# Nanobody edits at the surface of a cyclic nucleotide-binding domain

The nanobody covers a patch of loops and neighbouring strands on a cyclic nucleotide-binding domain-containing protein from Desulfobacter postgatei. The loops are rich in charged residues, mostly acidic, while the strands present aromatic and aliphatic side chains beside a glutamate.

Target sequence: MLTNLQDLHDFLSRVPLFSSVPADQIQVIAGLFKKEFYHKGDIICRQDEPGDCMYVIRSGTVSVFKEADGEKIFVTELKRGDFFGEISLLLKASRNSTIEASLDVALFWHVMESEKPGSNQVLQFL

Starting nanobody: QVQLVESGGGLVQAGGSLRLSCAASGITVSSVVMAWYRQDPGKQRALVARIRPVGPIYYDDSVKGRFTISRDNAKNTVHLQMNSLKPEDTAVYYCNADNRRTGVAYWGQGTQVTVSS

The two are predicted to dock like this:
């Protein structure tokens, strides 16, 4: 797994979301992200809970579900380089889906607080 | 068997403070998502504060700067420190434990907080 800031910078520079971002801005963005690990089957986000961070997948996969009328409906799977949780931050709304680890997952997350340094820098690329 | 027992509610004047406690058994509070919810009569429970094993602490905008959620791992207890209380903080407060590995959530019995003007 990534063990230092250089590895995170290299990873972020290669994901499509940040592919056009200058290297010095990638360095700033890399400093804002924290690392977290989930086991297969773990629920990472529940639909309708308030969202306070976004995630970028470093390794593994997650499944996206919608819950409607008492049913849990598979929508899609996300993998390395994909991100999620950004919509609730952009719209200041509750999570619109449930996200579960479908494999063991390493991911990076960022807290989106309007008064924290660097939060606007991440939001502009979403 | 999982059990959550809230305490520390009561009657307090506006501007005062209360400290709610949630003693847990059958689960480890540091391993699950712990939260405080409130319920007004006739309404759905609303999230007030959430503390995760790892990650940011969440506060509803109406309580930011006034309420603090904390975890005491040695006592397997979660607290809600409620400062600068307002009459609109009056509600039943529930402790919630959400095991994100099993998908199972647990609730306490609730504790009444009443803030007089």
């Amino acid at each position: 797994m990534l063990t230092n800031l250089q590895d995170l910078h290299d990873f972020l520079s290669r994901v499509p979301l940040f592919s056009s971002v200058p290297a010095d801005q990638i360095q700033v963005i890399a400093g804002l992200f924290k690392k977290e690990f989930y086991h297969k089957g773990d629920i990472i986000c529940r639909q309708d809970e308030p969202g306070d961070c976004m995630y970028v997948i470093r390794s593994g996969t997650v499944s996206v579900f919608k819950e409607a009328d008492g049913e849990k409906i598979f929508v899609t799977e996300l993998k390395r380089g994909d991100f999620f949780g950004e919509i609730s931050l952009l719209l200041k709304a509750s999570r619109n889906s449930t996200i579960e680890a479908s494999l063991d997952v390493a991911l990076f997350w960022h807290v989106m607080e309007s008064e924290k340094p660097g939060s606007n820098q991440v939001l502009q690329f979403l | 068997q999982v059990q959550l027992v809230e305490s520390g509610g009561g009657l307090v004047q506006a501007g005062g403070s209360l400290r709610l406690s949630c003693a847990a058994s059958g689960i480890t509070v540091s391993s699950v998502v712990m939260a405080w919810y409130r319920q007004d009569p006739g309404k759905q429970r609303a999230l007030v504060a959430r503390i995760r094993p790892v990650g940011p602490i969440y506060y509803d905008d109406s309580v930011k700067g006034r309420f603090t959620i904390s975890r005491d791992n040695a006592k397997n207890t979660v607290h809600l420190q409620m400062n600068s209380l307002k009459p609109e903080d009056t509600a039943v407060y529930y402790c919630n434990a959400d095991n994100r590995r099993t998908g199972v959530a647990y609730w306490g019995q609730g504790t009444q907080v009443t803030v007089s003007s």

Numbering runs sequentially along each chain and follows no antibody scheme. All structures and binding outcomes here are predicted by computation; none is measured. Each design is made from, and compared with, the best one so far, called the template. Edits are always in the nanobody.

## 1. Pro56 to Ser

Changing Pro56 to Ser in CDR2 weakens the modelled interaction. Proline rests against target Trp109 and Val111, whereas serine makes no lasting contact. A small polar side chain probably covers this hydrophobic surface poorly, and the edit is dropped.

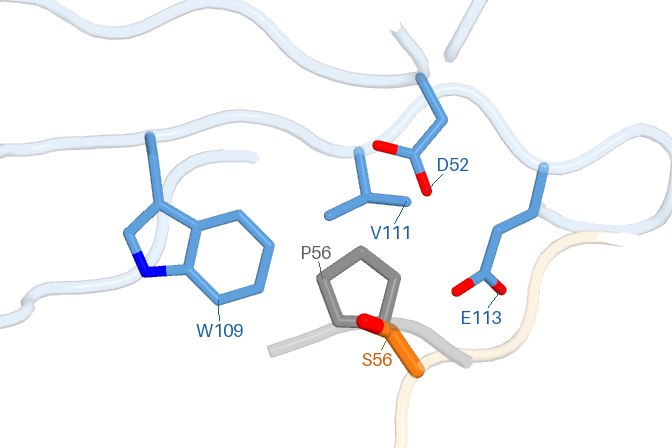
Pro56 to Ser near target Asp52, Trp109, Val111 and Glu113, with the old side chain gray, the new one orange and target residues blue. Dashes in these pictures mark polar contacts in a single prediction; only those that persist from model to model count as bonds in the text.

## 2. Asp98 to Tyr

With Asp98 to Tyr in CDR3, the design ranks far worse and is set aside. The aspartate forms a salt bridge with target Arg46, which bulky, neutral tyrosine cannot reproduce. The variant has no reliable pose, so the importance of that charge pair is an inference.

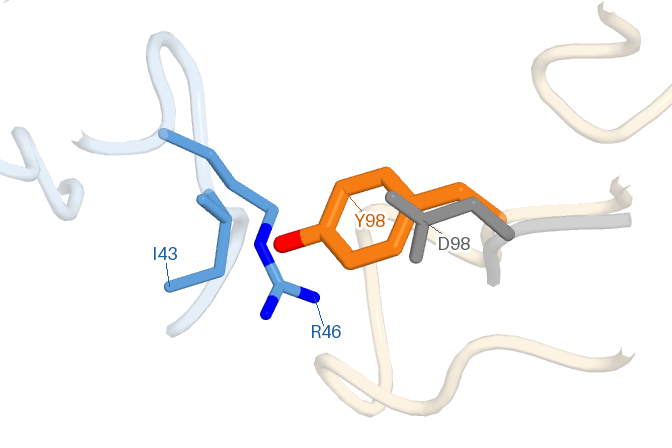
Asp98 to Tyr beside target Ile43 and Arg46.

## 3. Arg101 to Pro

The CDR3 edit Arg101 to Pro makes predicted affinity fall steeply. Arginine lies against target His39 and pairs with Asp42. Proline lacks its charge and reach and may also distort the loop, although the pose is too uncertain to tell. The template keeps Arg101.

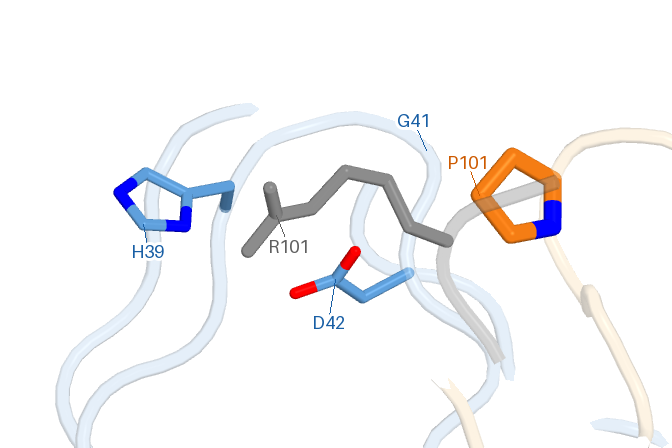
Arg101 to Pro near target His39, Gly41 and Asp42.

## 4. Arg100 to Gln and Arg101 to Tyr

Combining Arg100 to Gln with Arg101 to Tyr gives a much weaker modelled interaction, and neither is kept. In the template, Arg100 lies along target Ile43 and Arg46 and pairs with Glu49, while Arg101 pairs with Asp42. Removing these positive charges plausibly leaves the acidic loop without partners, but the variant cannot be placed with confidence and the edits cannot be judged separately.

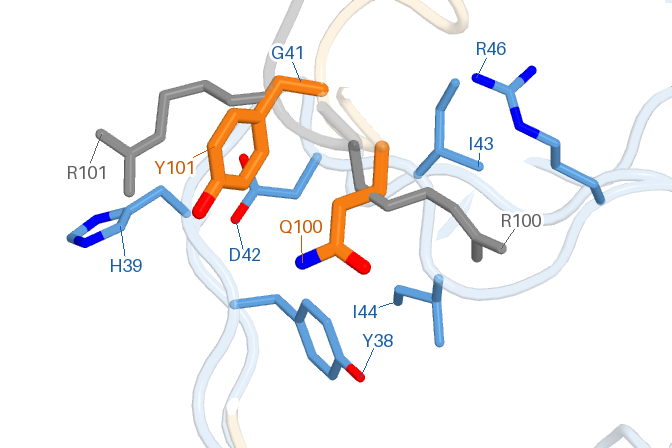
Arg100 to Gln and Arg101 to Tyr, laid onto the template's pose, near target His39, Asp42, Ile43 and Arg46.

## 5. Tyr58 to Trp

Predicted affinity rises with Tyr58 to Trp in CDR2, and this design becomes the template. Both rings sit against target Pro50, and the larger indole may cover it more fully. Nanobody Arg101 also gains a hydrogen bond to target His39, but that bond appears in the weaker design 1 too, so it is unlikely to be the whole explanation.

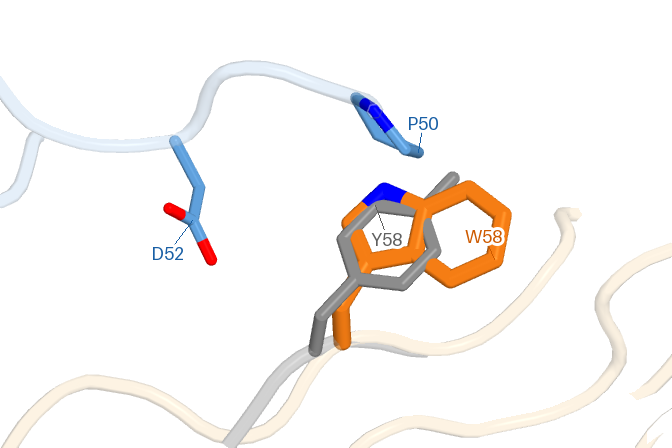
Tyr58 to Trp beside target Pro50 and Asp52.

## 6. Arg50 to Asp and Arg52 to Ser

The paired CDR2 edits Arg50 to Asp and Arg52 to Ser rank far worse and are discarded. In the template, Arg50 forms salt bridges with target Glu49 and Asp52, and Arg52 also pairs with Asp52. The variant, which has no trustworthy pose, removes these positive charges and adds an acid. Repulsion is a likely factor, though neither edit is isolated.

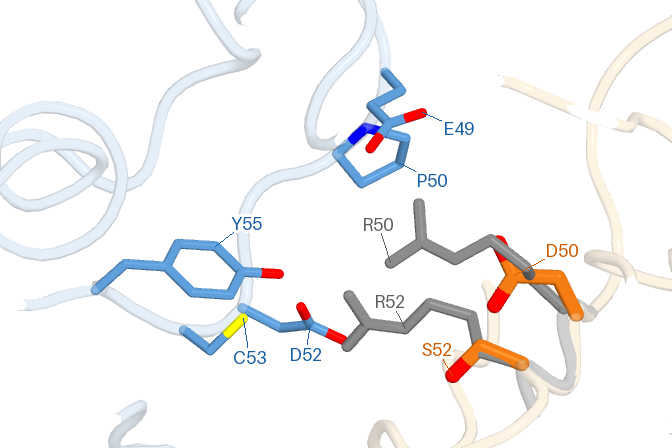
Arg50 to Asp and Arg52 to Ser, laid onto the template's pose, near target Glu49, Pro50 and Asp52.

## 7. Arg101 to Lys

Replacing Arg101 with Lys lowers predicted affinity, so arginine stays. Lysine preserves the salt bridge to target Asp42 but loses the hydrogen bond and packing with His39. Charge alone therefore seems insufficient, with arginine's broad guanidinium group better able to engage both neighbours.

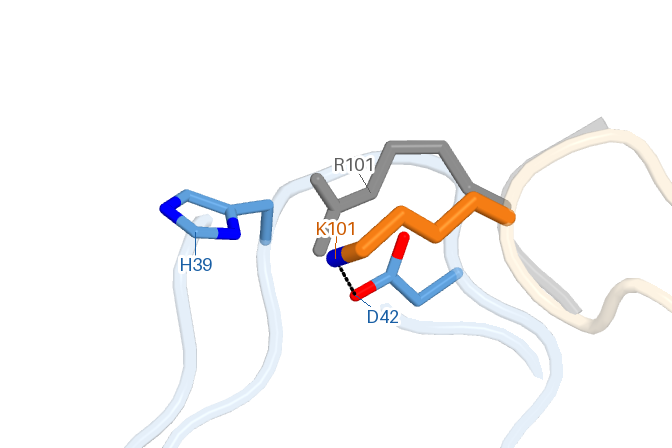
Arg101 to Lys beside target His39 and Asp42.

## 8. Pro56 to Met

Pro56 to Met leaves the modelled interaction about the same, and the template stands. Proline here touches target Asp52, Trp109 and Val111; methionine does likewise and also reaches Cys53. Either nonpolar residue appears adequate, and the added contact brings no evident gain.

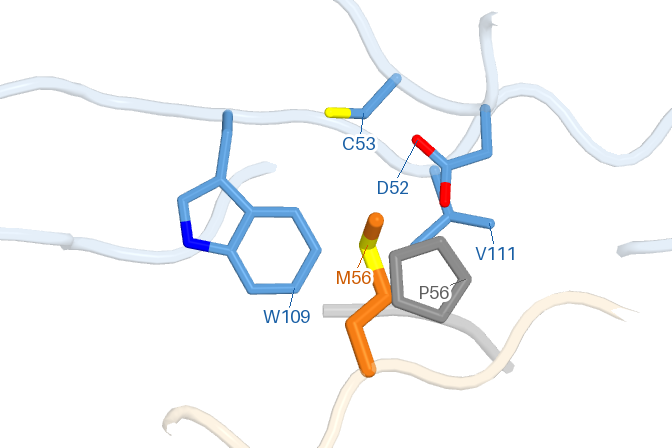
Pro56 to Met near target Asp52, Cys53, Trp109 and Val111.

## 9. Val104 to Thr

After Val104 to Thr in CDR3, predicted affinity is essentially unchanged. These similarly shaped residues only graze target Arg46, so the new hydroxyl probably has little to act on. Valine is retained.

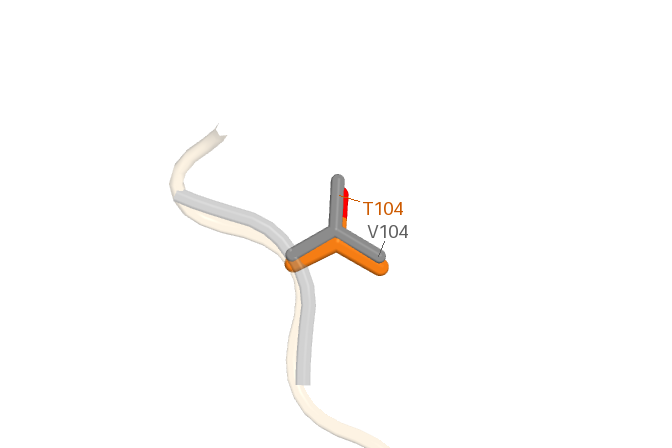
Val104 to Thr, with no target residue close enough to be drawn.

## 10. Gly55 to Trp

Gly55 to Trp in CDR2 greatly weakens the modelled interaction and is not adopted. Like glycine, tryptophan only brushes target Trp109, and neighbouring nanobody Pro56 loses its contact with target Asp52. These small changes do not explain so large a drop; the loop may depend on glycine's backbone freedom.

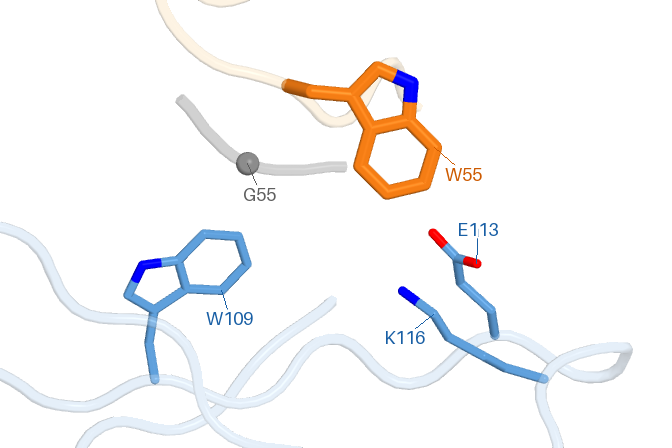
Gly55 to Trp near target Trp109, Glu113 and Lys116.

## 11. Val54 to Ala

The design carrying Val54 to Ala in CDR2 ranks about level with the template, which is kept. Alanine still sits against target Glu36, suggesting that valine's extra methyl groups contribute little.

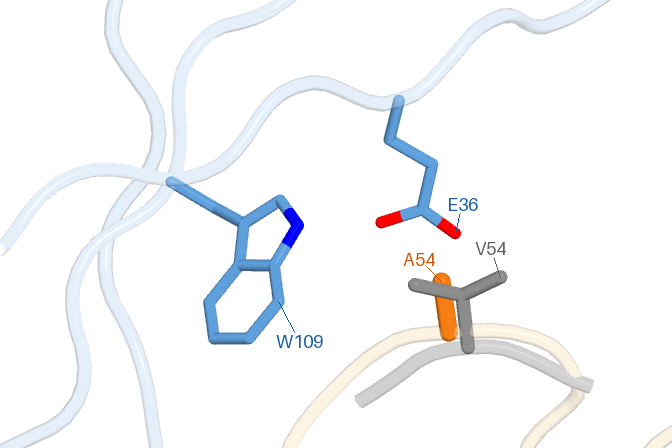
Val54 to Ala near target Glu36 and Trp109.

## 12. Pro56 to Arg and Ala105 to Lys

Together, Pro56 to Arg and Ala105 to Lys strengthen the modelled interaction, and both enter the template. Arg56 keeps proline's contact with target Trp109 while adding a salt bridge to Glu36 and a hydrogen bond to Tyr55. In CDR3, where alanine has no steady contact, Lys105 lies against target Arg46 despite their like charges.

Some CDR2 contacts disappear, including the salt bridge from Arg52 to target Asp52. The chemistry points toward Arg56 as the helpful edit, but this design alone cannot assign credit.

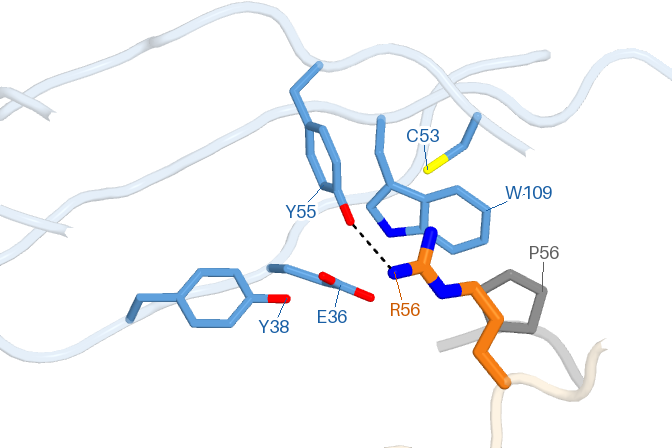
Pro56 to Arg, with the old binder laid onto the new pose, near target Glu36, Tyr38, Cys53, Tyr55 and Trp109.

## 13. Arg50 to Trp

With Arg50 to Trp, predicted affinity rises, and the edit is carried forward. Arginine's salt bridges to target Glu49 and Asp52 give way to an indole that packs against Glu49, Pro50 and Asp52 and hydrogen-bonds to Asp52. Nanobody Arg52 gains hydrogen bonds to target Tyr38 and the Ile44 backbone.

Position 50 thus need not be positive. A close-fitting ring may serve better while nearby arginines balance the target's acids.

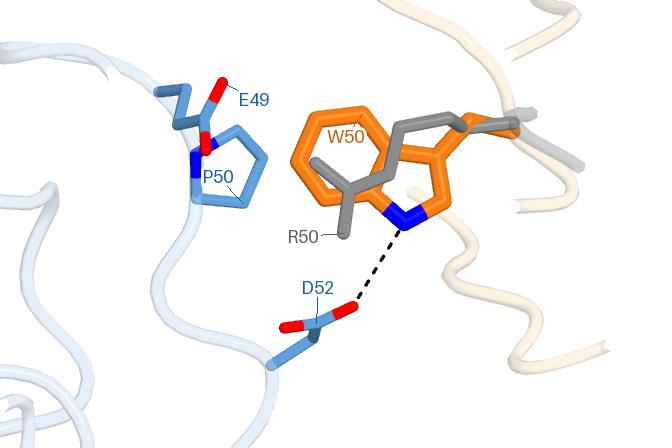
Arg50 to Trp beside target Glu49, Pro50 and Asp52.

## 14. Arg100 to Ile

The edit Arg100 to Ile ranks far worse and is rejected. Isoleucine keeps the backbone hydrogen bond to target Ile43 and nestles against Tyr38, Asp42 and Ile43, but loses the salt bridge to Glu49 and the hydrogen bond to the Ile44 backbone. Nanobody Arg52 also loses its pairing with Glu49, which Lys105 takes up. Nonpolar packing apparently cannot replace the original polar network.

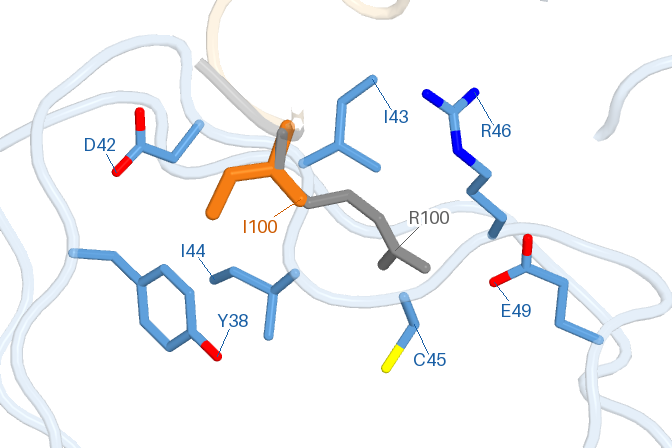
Arg100 to Ile near target Tyr38, Asp42, Ile43, Ile44, Arg46 and Glu49.

## 15. Arg52 to Ile

Predicted affinity falls sharply with Arg52 to Ile, so the template is unchanged. Arginine links target Tyr38, the Ile44 backbone and Glu49, whereas the shorter isoleucine scarcely reaches Tyr38. Nanobody Arg100 also loses its backbone hydrogen bond to target Ile43, which suggests that Arg52 helps seat CDR3 as well as its own loop.

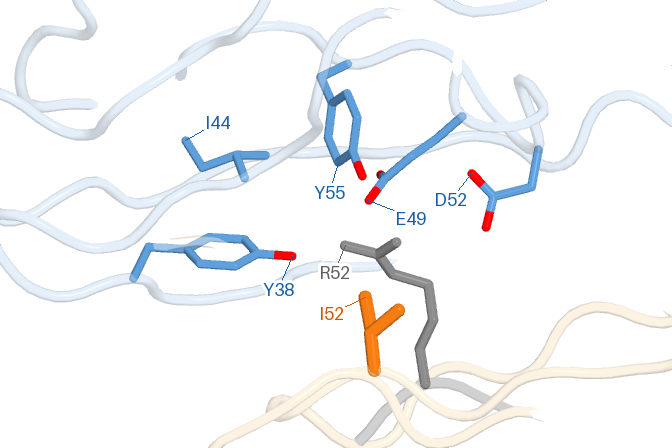
Arg52 to Ile near target Tyr38, Ile44, Glu49, Asp52 and Tyr55.

## 16. Arg56 to Pro

Reverting Arg56 to Pro makes the modelled interaction weaker, and arginine is retained. Proline still touches target Asp52, Trp109 and Val111, but gives up the salt bridges to Glu36 and Asp52 and the hydrogen bond to Tyr55. Nanobody Arg52 loses its hydrogen bonds to target Tyr38 and Ile44. Because Lys105 remains, this design isolates a benefit from Arg56 in the present template.

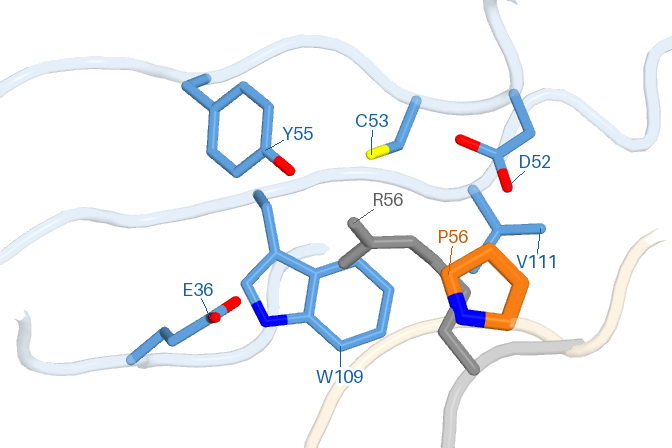
Arg56 to Pro near target Glu36, Asp52, Cys53, Tyr55, Trp109 and Val111.

## The final design and what the target favors

Design 13 is the best overall. It carries Arg50 to Trp, Pro56 to Arg, Tyr58 to Trp and Ala105 to Lys, ranks far better than the start and has a confidently predicted interface.

Final nanobody: QVQLVESGGGLVQAGGSLRLSCAASGITVSSVVMAWYRQDPGKQRALVAWIRPVGRIWYDDSVKGRFTISRDNAKNTVHLQMNSLKPEDTAVYYCNADNRRTGVKYWGQGTQVTVSS

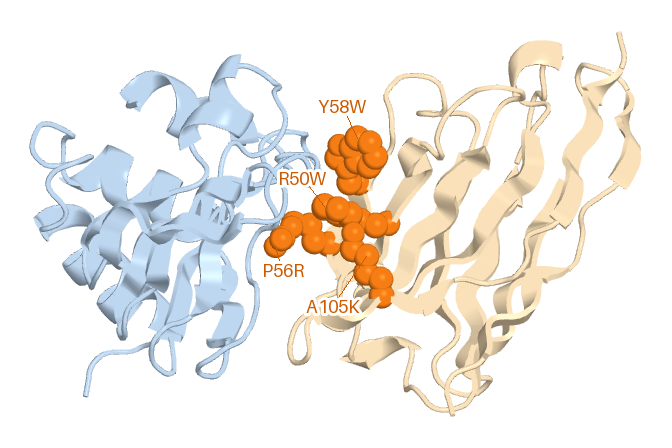
The final complex, with the target pale blue, the nanobody pale orange and side chains that differ from the start as orange spheres.

The predictions favor arginines that combine charge pairing with hydrogen bonding. Nanobody Arg52 and Arg100 address target Glu49 and the Ile44 backbone, and Arg101 engages target Asp42 and His39. At position 56, nonpolar residues suffice to cover target Trp109 and Val111, but arginine also reaches Glu36, Asp52 and Tyr55. Around target Pro50, tryptophan is preferred at nanobody positions 50 and 58, and target Arg46 appears to need the acidic Asp98 opposite it.

Nanobody positions 54 and 104 tolerate the conservative edits tried, and the separate value of Lys105 is unknown. The predictions disfavor isoleucine at 52 or 100, lysine or proline at 101, serine at 56, tyrosine at 98, tryptophan in place of Gly55, and stripping positive charge from the face that meets the target's acidic loops.